# A minibinder against a Treponema dinitrogenase iron-molybdenum cofactor biosynthesis protein

Target sequence: MAYKIAIGTSDKKSVNLHFGEIESVSVYEVNESDGSYSFLEERKITRDPEKEECESGCSCGSNFAVKVGEVVSDCTYFLVAKIGPKPHRLLQENKVNCLEAPFEIEEAVSKLNGYYISHKKRESHVF

Starting binder sequence: SLEELYDALFKFPFNGKLYVKLALQLFKEGPEDEEVQNAIFMMIFGPPFRKYRKELSELLDKKDYEKLEKLLEKIEKIFENQ

The predicted pose of the binder on its target:
Amino acid sequence: MAYKIAIGTSDKKSVNLHFGEIESVSVYEVNESDGSYSFLEERKITRDPEKEECESGCSCGSNFAVKVGEVVSDCTYFLVAKIGPKPHRLLQENKVNCLEAPFEIEEAVSKLNGYYISHKKRESHVF
Amino acid sequence: SLEELYDALFKFPFNGKLYVKLALQLFKEGPEDEEVQNAIFMMIFGPPFRKYRKELSELLDKKDYEKLEKLLEKIEKIFENQ
Repeated sequence: MAYKIAIGTSDKKSVNLHFGEIESVSVYEVNESDGSYSFLEERKITRDPEKEECESGCSCGSNFAVKVGEVVSDCTYFLVAKIGPKPHRLLQENKVNCLEAPFEIEEAVSKLNGYYISHKKRESHVF
Repeated sequence: SLEELYDALFKFPFNGKLYVKLALQLFKEGPEDEEVQNAIFMMIFGPPFRKYRKELSELLDKKDYEKLEKLLEKIEKIFENQ
């Protein structure tokens, strides 16, 4: 079985973009059994400066966080180098698990796959 | 419990005090438990633990449980003062 992760990366080697710097996300498919992964696609996040100014007085980042959450909604995890509590909460409200993983992608995926298996195993045993 | 630790990560990802307290409690009860070790690995991805990320990663990779316990105790005490 496999799952998707979205990564904020500029070089497809490391998780090196802060949440606010992201212009696109790279989506990968991870094989549960061995933690191997393959690139699926790059998804562009269109950033409109007028929308980011929030004509109705909302915070500058709120619309961006919601838009990113929609773009990565089919991914189990979304990896960035750094994210603040406000955009993280907005992603969480859209059921996106955003993690700070400023490592090389291979290392981040390997560590994360171990947790994914443990979490899935716990859910199976409880119910 | 492990269930409380997993919930803390998902529901309260910026509450480092809660997370490290739960993690240390479980670690002392069974440091070699695979599920406990995996839950502690997830501290590496937590925003409250940014300052300790490199040291945590190194100790987990080496499986140096004695030093890892001391680091968790240090972190817990630091967060108690905040």

All structures and binding effects here were computed, and none was tested experimentally.

## The binder's loop and flanking helices

With F14N, the binder's predicted engagement with the target was impaired. The loop residue F14 had rested against target G84, P85 and H88, and the mutant could not be placed reliably. The ring probably helped seat the starting design, which remained the best so far.

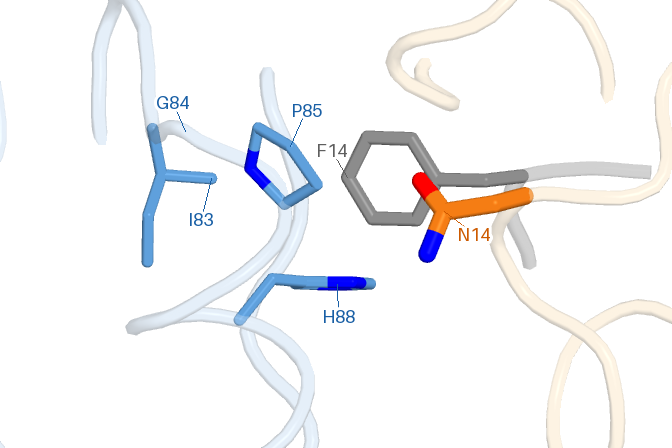
F14N beside target G84, P85 and H88, with the old side chain in gray, the new one in orange and target residues in blue. Throughout, dashed lines are the polar contacts of just the one model drawn; a bond that most other predictions lack is treated as absent in the text.

F14A, I44V and F45L together rendered the binder less potent in the prediction, with no dependable pose. Besides shrinking the loop ring, they trimmed helix 3, where I44 had touched target F103 and F45 had lain against target L99, A101, F103 and K111. The loss could not be assigned to any one mutation.

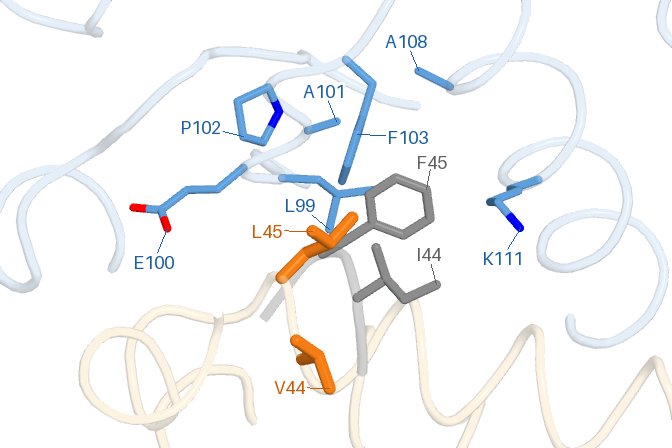
F45L and I44V near target L99, A101, F103 and K111.

In silico, the F10I, F14S and I44V mutant's affinity was on par with the start. In helix 1, F10 had only grazed target Q92 and N97, whereas I10 packed against target H119. S14 kept target H88 and hydrogen-bonded to target Q92, V44 still reached target F103, and binder P47 gained target H88. These new contacts may have offset the missing loop ring, but the mutations were not kept.

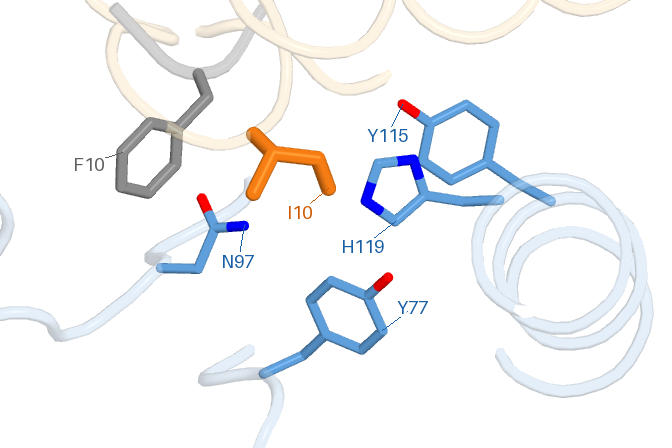
F10I near target Y77, N97, Y115 and H119.

## Helix 4 and the target's strand around E100

When the binder took on E3R, E35Q and R50E, its modeled engagement weakened and its pose became uncertain. E3 had only brushed target R122, and E35 had no steady partner. R50, in helix 4, had formed a salt bridge with target E100 and a hydrogen bond to the target's I83 backbone, despite lying near the like-charged target K82. Turning that salt bridge into a repulsion was a plausible cause, though it was not isolated.

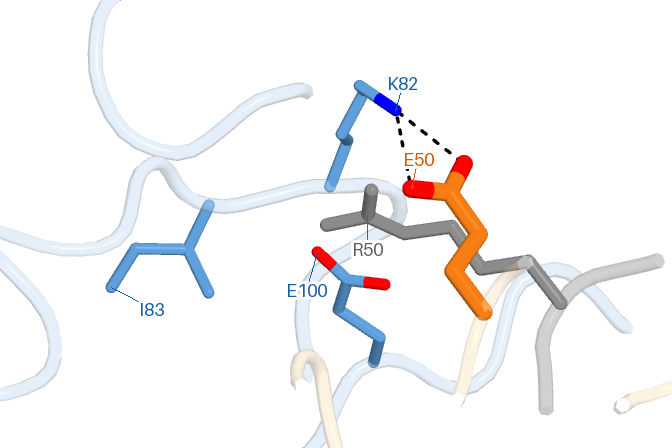
R50E among target K82, I83 and E100.

I44S, R53K and S57L left the binder much less potent by prediction, without a credible pose. Binder R53 had paired with target E100 while lying across P102 and F103, I44 had also touched F103, and S57 had skimmed target K111. Lysine keeps the charge but lacks arginine's flat, hydrogen-bonding head, and serine offers little nonpolar surface, so cover for F103 may have been lost.

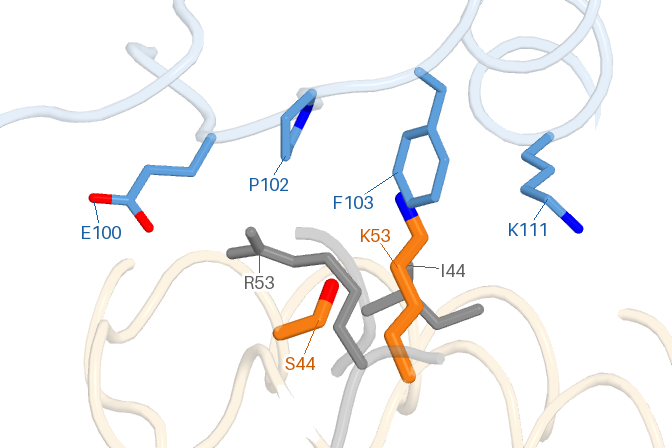
R53K and I44S near target E100, P102 and F103, with the mutant laid onto the earlier design's pose.

The computed affinity of the E3D, Y6H and F45R mutant declined sharply, and no clear pose emerged. In helix 1, Y6 had packed against target Y115 and R122, with E3 at the fringe. F45 had occupied a largely nonpolar patch while its backbone hydrogen-bonded to that of target E100. Burying arginine there, beside target K111, seemed the likeliest problem of the three.

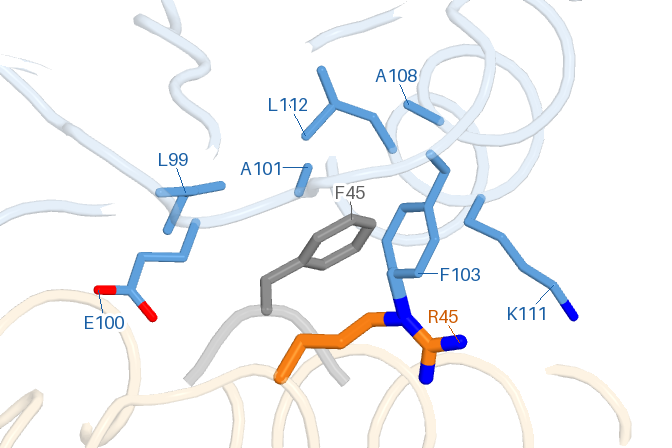
F45R against target L99, A101, F103 and K111.

## Helices 1 and 3 against the target's helix and sheet

With N38Q, predicted engagement was preserved. The longer amide on helix 3 traded target S118 for G114, one helical turn away, and binder F10 picked up target Y115. The exchange brought no evident advantage, and N38 stayed.

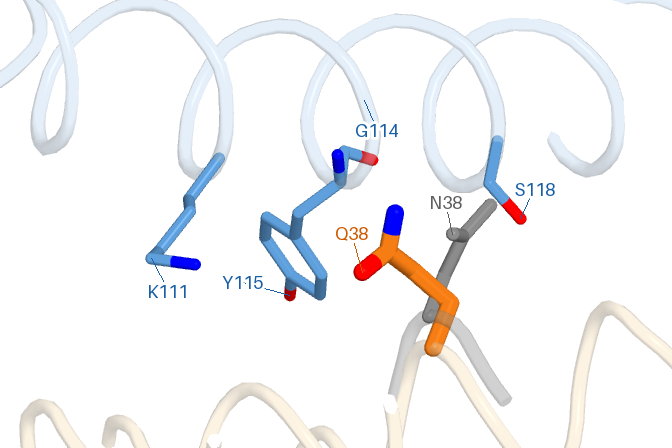
N38Q beside target G114, Y115 and S118.

F10Y made the binder neither more nor less potent in the model. Where phenylalanine had scarcely reached the target, tyrosine packed against target Q92 and made a backbone hydrogen bond with it, while binder E35 gained a salt bridge to target R122. These additions did not pay off, and the start remained the best design so far.

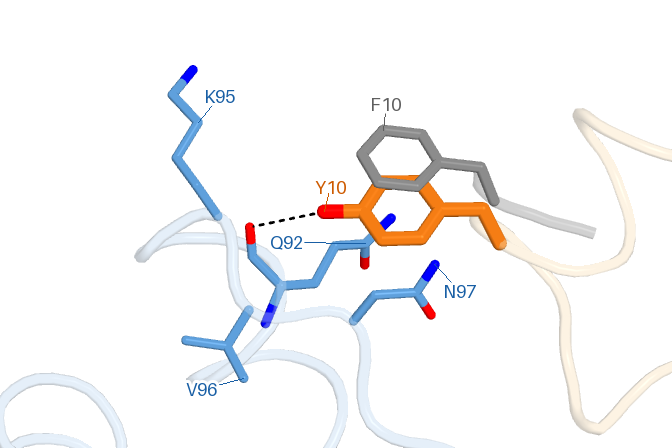
F10Y near target Q92, K95 and N97.

In silico, the F14N, M42F and F45L mutant's affinity improved greatly, making it the best design so far. M42 had touched only target Y115, but F42 spread across Y77, L99, L112 and Y115. L45 kept the backbone hydrogen bond to target E100 and its hold on L99, A101 and F103, and now reached L112. Binder L2 and E35 engaged target R122, while I44 left target F103 and N14 hardly met target H88.

Better filling of the hydrophobic patch was the likely explanation, and apparently made the loop ring dispensable. F14N alone had hurt, and F45L had appeared in a weaker mutant, which pointed toward M42F, although the three could have acted together.

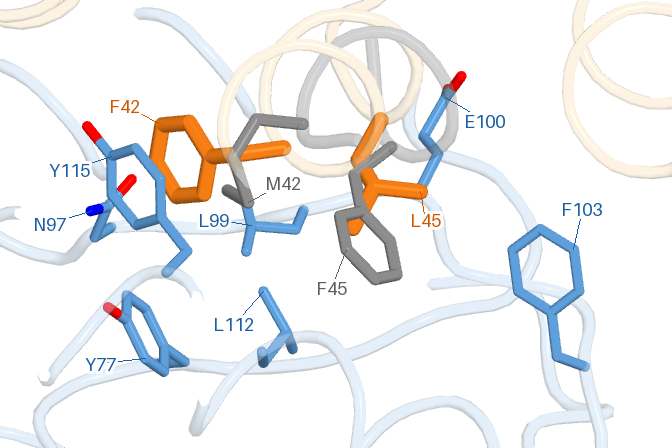
F45L and M42F against target Y77, L99, F103, L112 and Y115.

Once this design took on F42Q, L45E and R50K, its expected engagement was severely impaired, with no trustworthy pose. An amide and a carboxylate replaced the side chains covering target L99 and L112, and lysine replaced the arginine linking target I83 and E100. Burying polar groups, one of them an acid near E100, was probably costly.

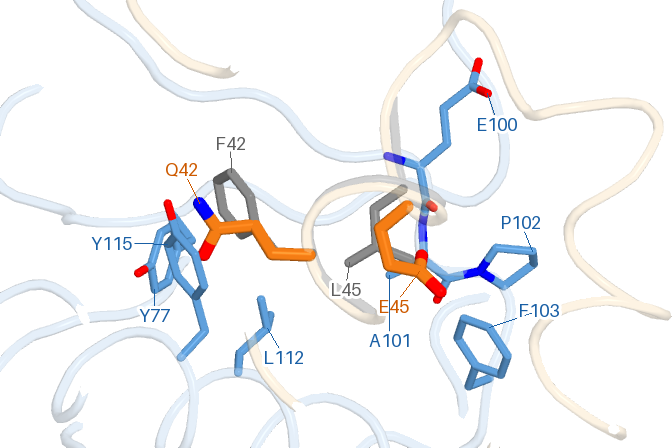
L45E and F42Q near target Y77, E100, F103 and L112, with the mutant laid onto the earlier design's pose.

F10Y, now made in the best design so far, rendered it far less potent by prediction. F10 had no steady target contact in this design, yet the mutant could not be docked with confidence. The contacts did not explain this, but a mutation harmless in one background had clearly not transferred to another.

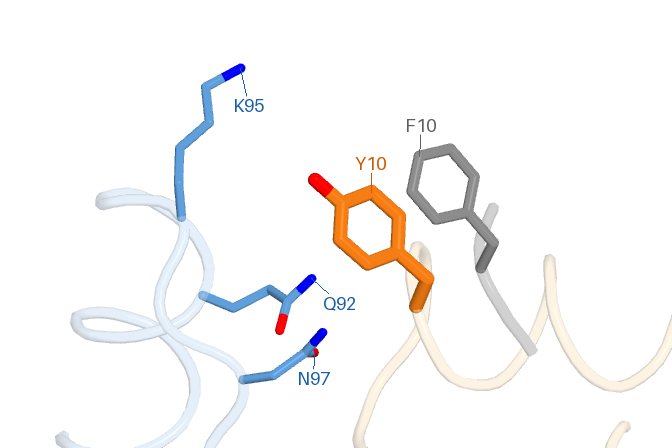
F10Y with target Q92, K95 and N97.

## The rim near target R122 and K111

The E3D mutant's computed affinity matched that of the best design so far. Binder E3 had by then both packed against target R122 and formed a salt bridge with it. Aspartate kept only the salt bridge, suggesting that either acid would serve, and E3 was retained.

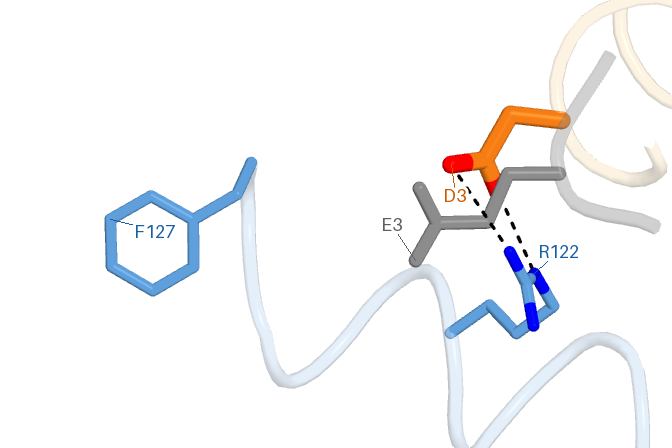
E3D near target R122 and F127.

With L2M, S57T and D61N, predicted engagement was impaired. M2 still lay against target R122, but in helix 4, T57 lost serine's contact with target F103, and N61 reduced a salt bridge with target K111 to a hydrogen bond. Binder R53 also stopped packing against target E100 and F103. A looser helix 4 may have outweighed the removal of D61's charge from beside target E107.

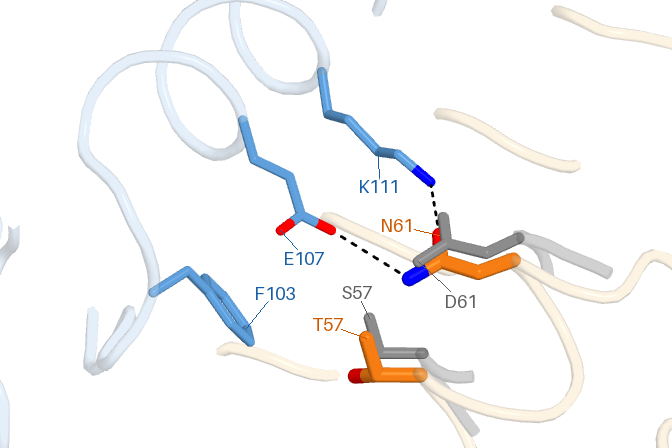
D61N and S57T near target F103, E107 and K111.

L2Y left the binder much less potent in the model. Tyrosine packed against target R122 as leucine had, and the only contact lost was between binder A39 and target Y115. That small change did not account for so large a drop, and L2 stayed.

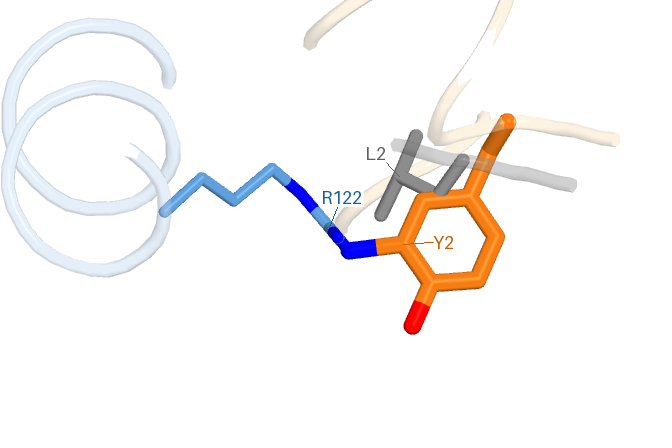
L2Y beside target R122.

## Around target N97, Y115 and E100

In silico, the F42Y mutant's affinity improved, and it became the best design so far. The ring stayed against target Y77, L99 and Y115, and the new hydroxyl could hydrogen-bond to target N97. Contact with target L112 was lost, as was binder A39's with Y115. Tyrosine seemed to suit a hydrophobic patch with a polar partner at its edge.

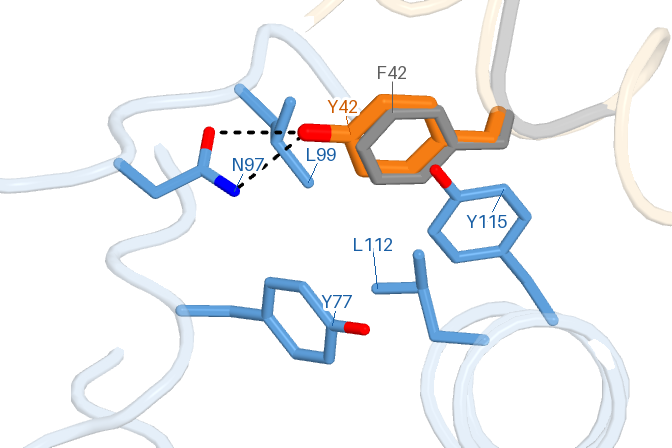
F42Y among target Y77, N97, L99, L112 and Y115.

When the binder took on L9I, R50M and R53K, its modeled engagement fell steeply and no convincing pose remained. L9 had only grazed target Y115, but both arginines had formed salt bridges with target E100. Methionine could replace neither R50's charge nor its hydrogen bond to the target's I83 backbone. Every mutant altering either arginine had fared worse, though always alongside other mutations.

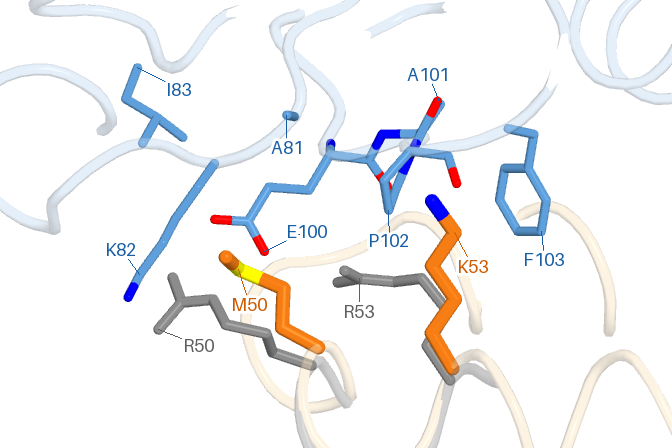
R53K and R50M near target K82, I83, E100 and F103, with the mutant laid onto the earlier design's pose.

N14S, N38H and Y42N rendered the binder far less potent by prediction, again without a reliable pose. N14 had contributed little, but N38 had hydrogen-bonded to target S118 and the G114 backbone, an arrangement histidine might not reproduce. Asparagine at 42 was presumably too short and polar to cover target Y77, L99 and Y115.

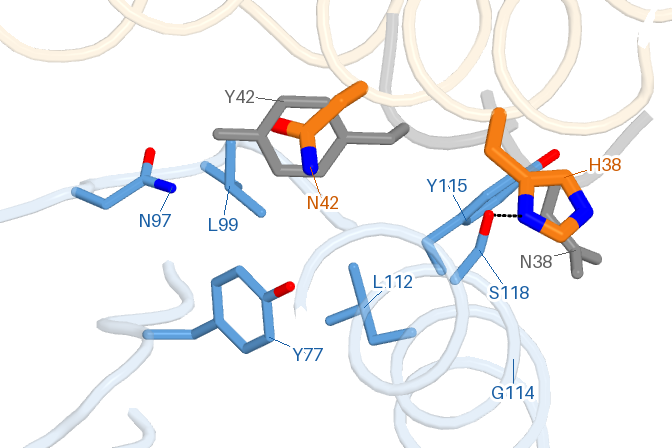
N38H and Y42N near target N97, L99, G114, Y115 and S118.

The computed affinity of the D7N, P13E and I44V mutant improved over the best design so far, and all three mutations were kept. In the loop, P13 had rested on target Q92, whereas E13 hydrogen-bonded to target Y115 and H119. N7 only brushed target R122, and V44, like I44, had no steady contact. Binder F10 settled against target Y115, S118 and H119, while Y6 left Y115 and H119, and L2 left R122. E13 and the repacking of helix 1 offered the most plausible explanation, though no mutation was tested alone.

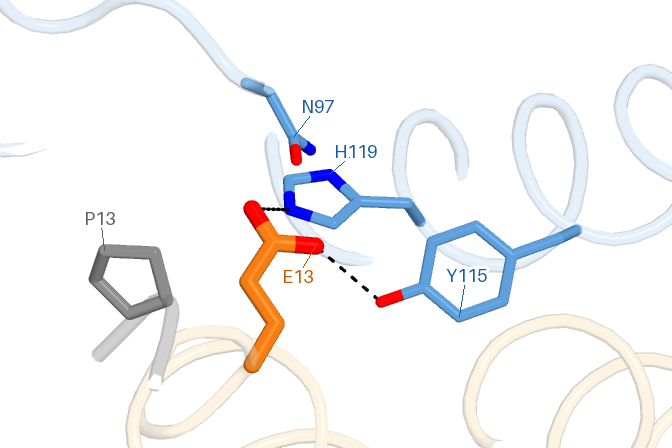
P13E near target N97, Y115 and H119, with the old binder laid onto the new pose.

## The interface as a whole

That mutant was the best overall, with a confidently modeled interface and far better predicted binding than the start. It carried D7N, P13E, F14N, M42Y, I44V and F45L.

Final binder sequence: SLEELYNALFKFENNGKLYVKLALQLFKEGPEDEEVQNAIFYMVLGPPFRKYRKELSELLDKKDYEKLEKLLEKIEKIFENQ

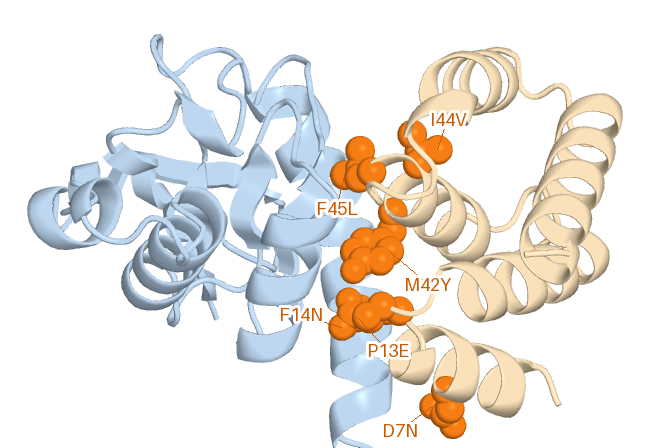
The final complex, with the target in pale blue, the binder in pale orange and side chains that differ from the start as orange spheres.

The predictions favored a hydrophobic center on binder helix 3. Position 42 did best with an aromatic ring over target L99 and Y115, especially tyrosine reaching N97. Leucine at 45 fitted against target L99, A101, F103 and L112, with its backbone bonded to E100, and binder F41 covered target F103 and K111.

Around that center, the models favored arginines at binder 50 and 53 for target E100, and aspartate at 61 for target K111. Along the target's helix, the best design used acids at 3 and 35 for R122, an amide at 38 against G114, and F10 and E13 against Y115 and H119.

The predictions argued against small polar or charged side chains at binder 42 and 45 and against replacing either arginine, although that evidence came from combined mutations. Tyrosine at 2 or 10 was also disfavored once helix 3 had been repacked.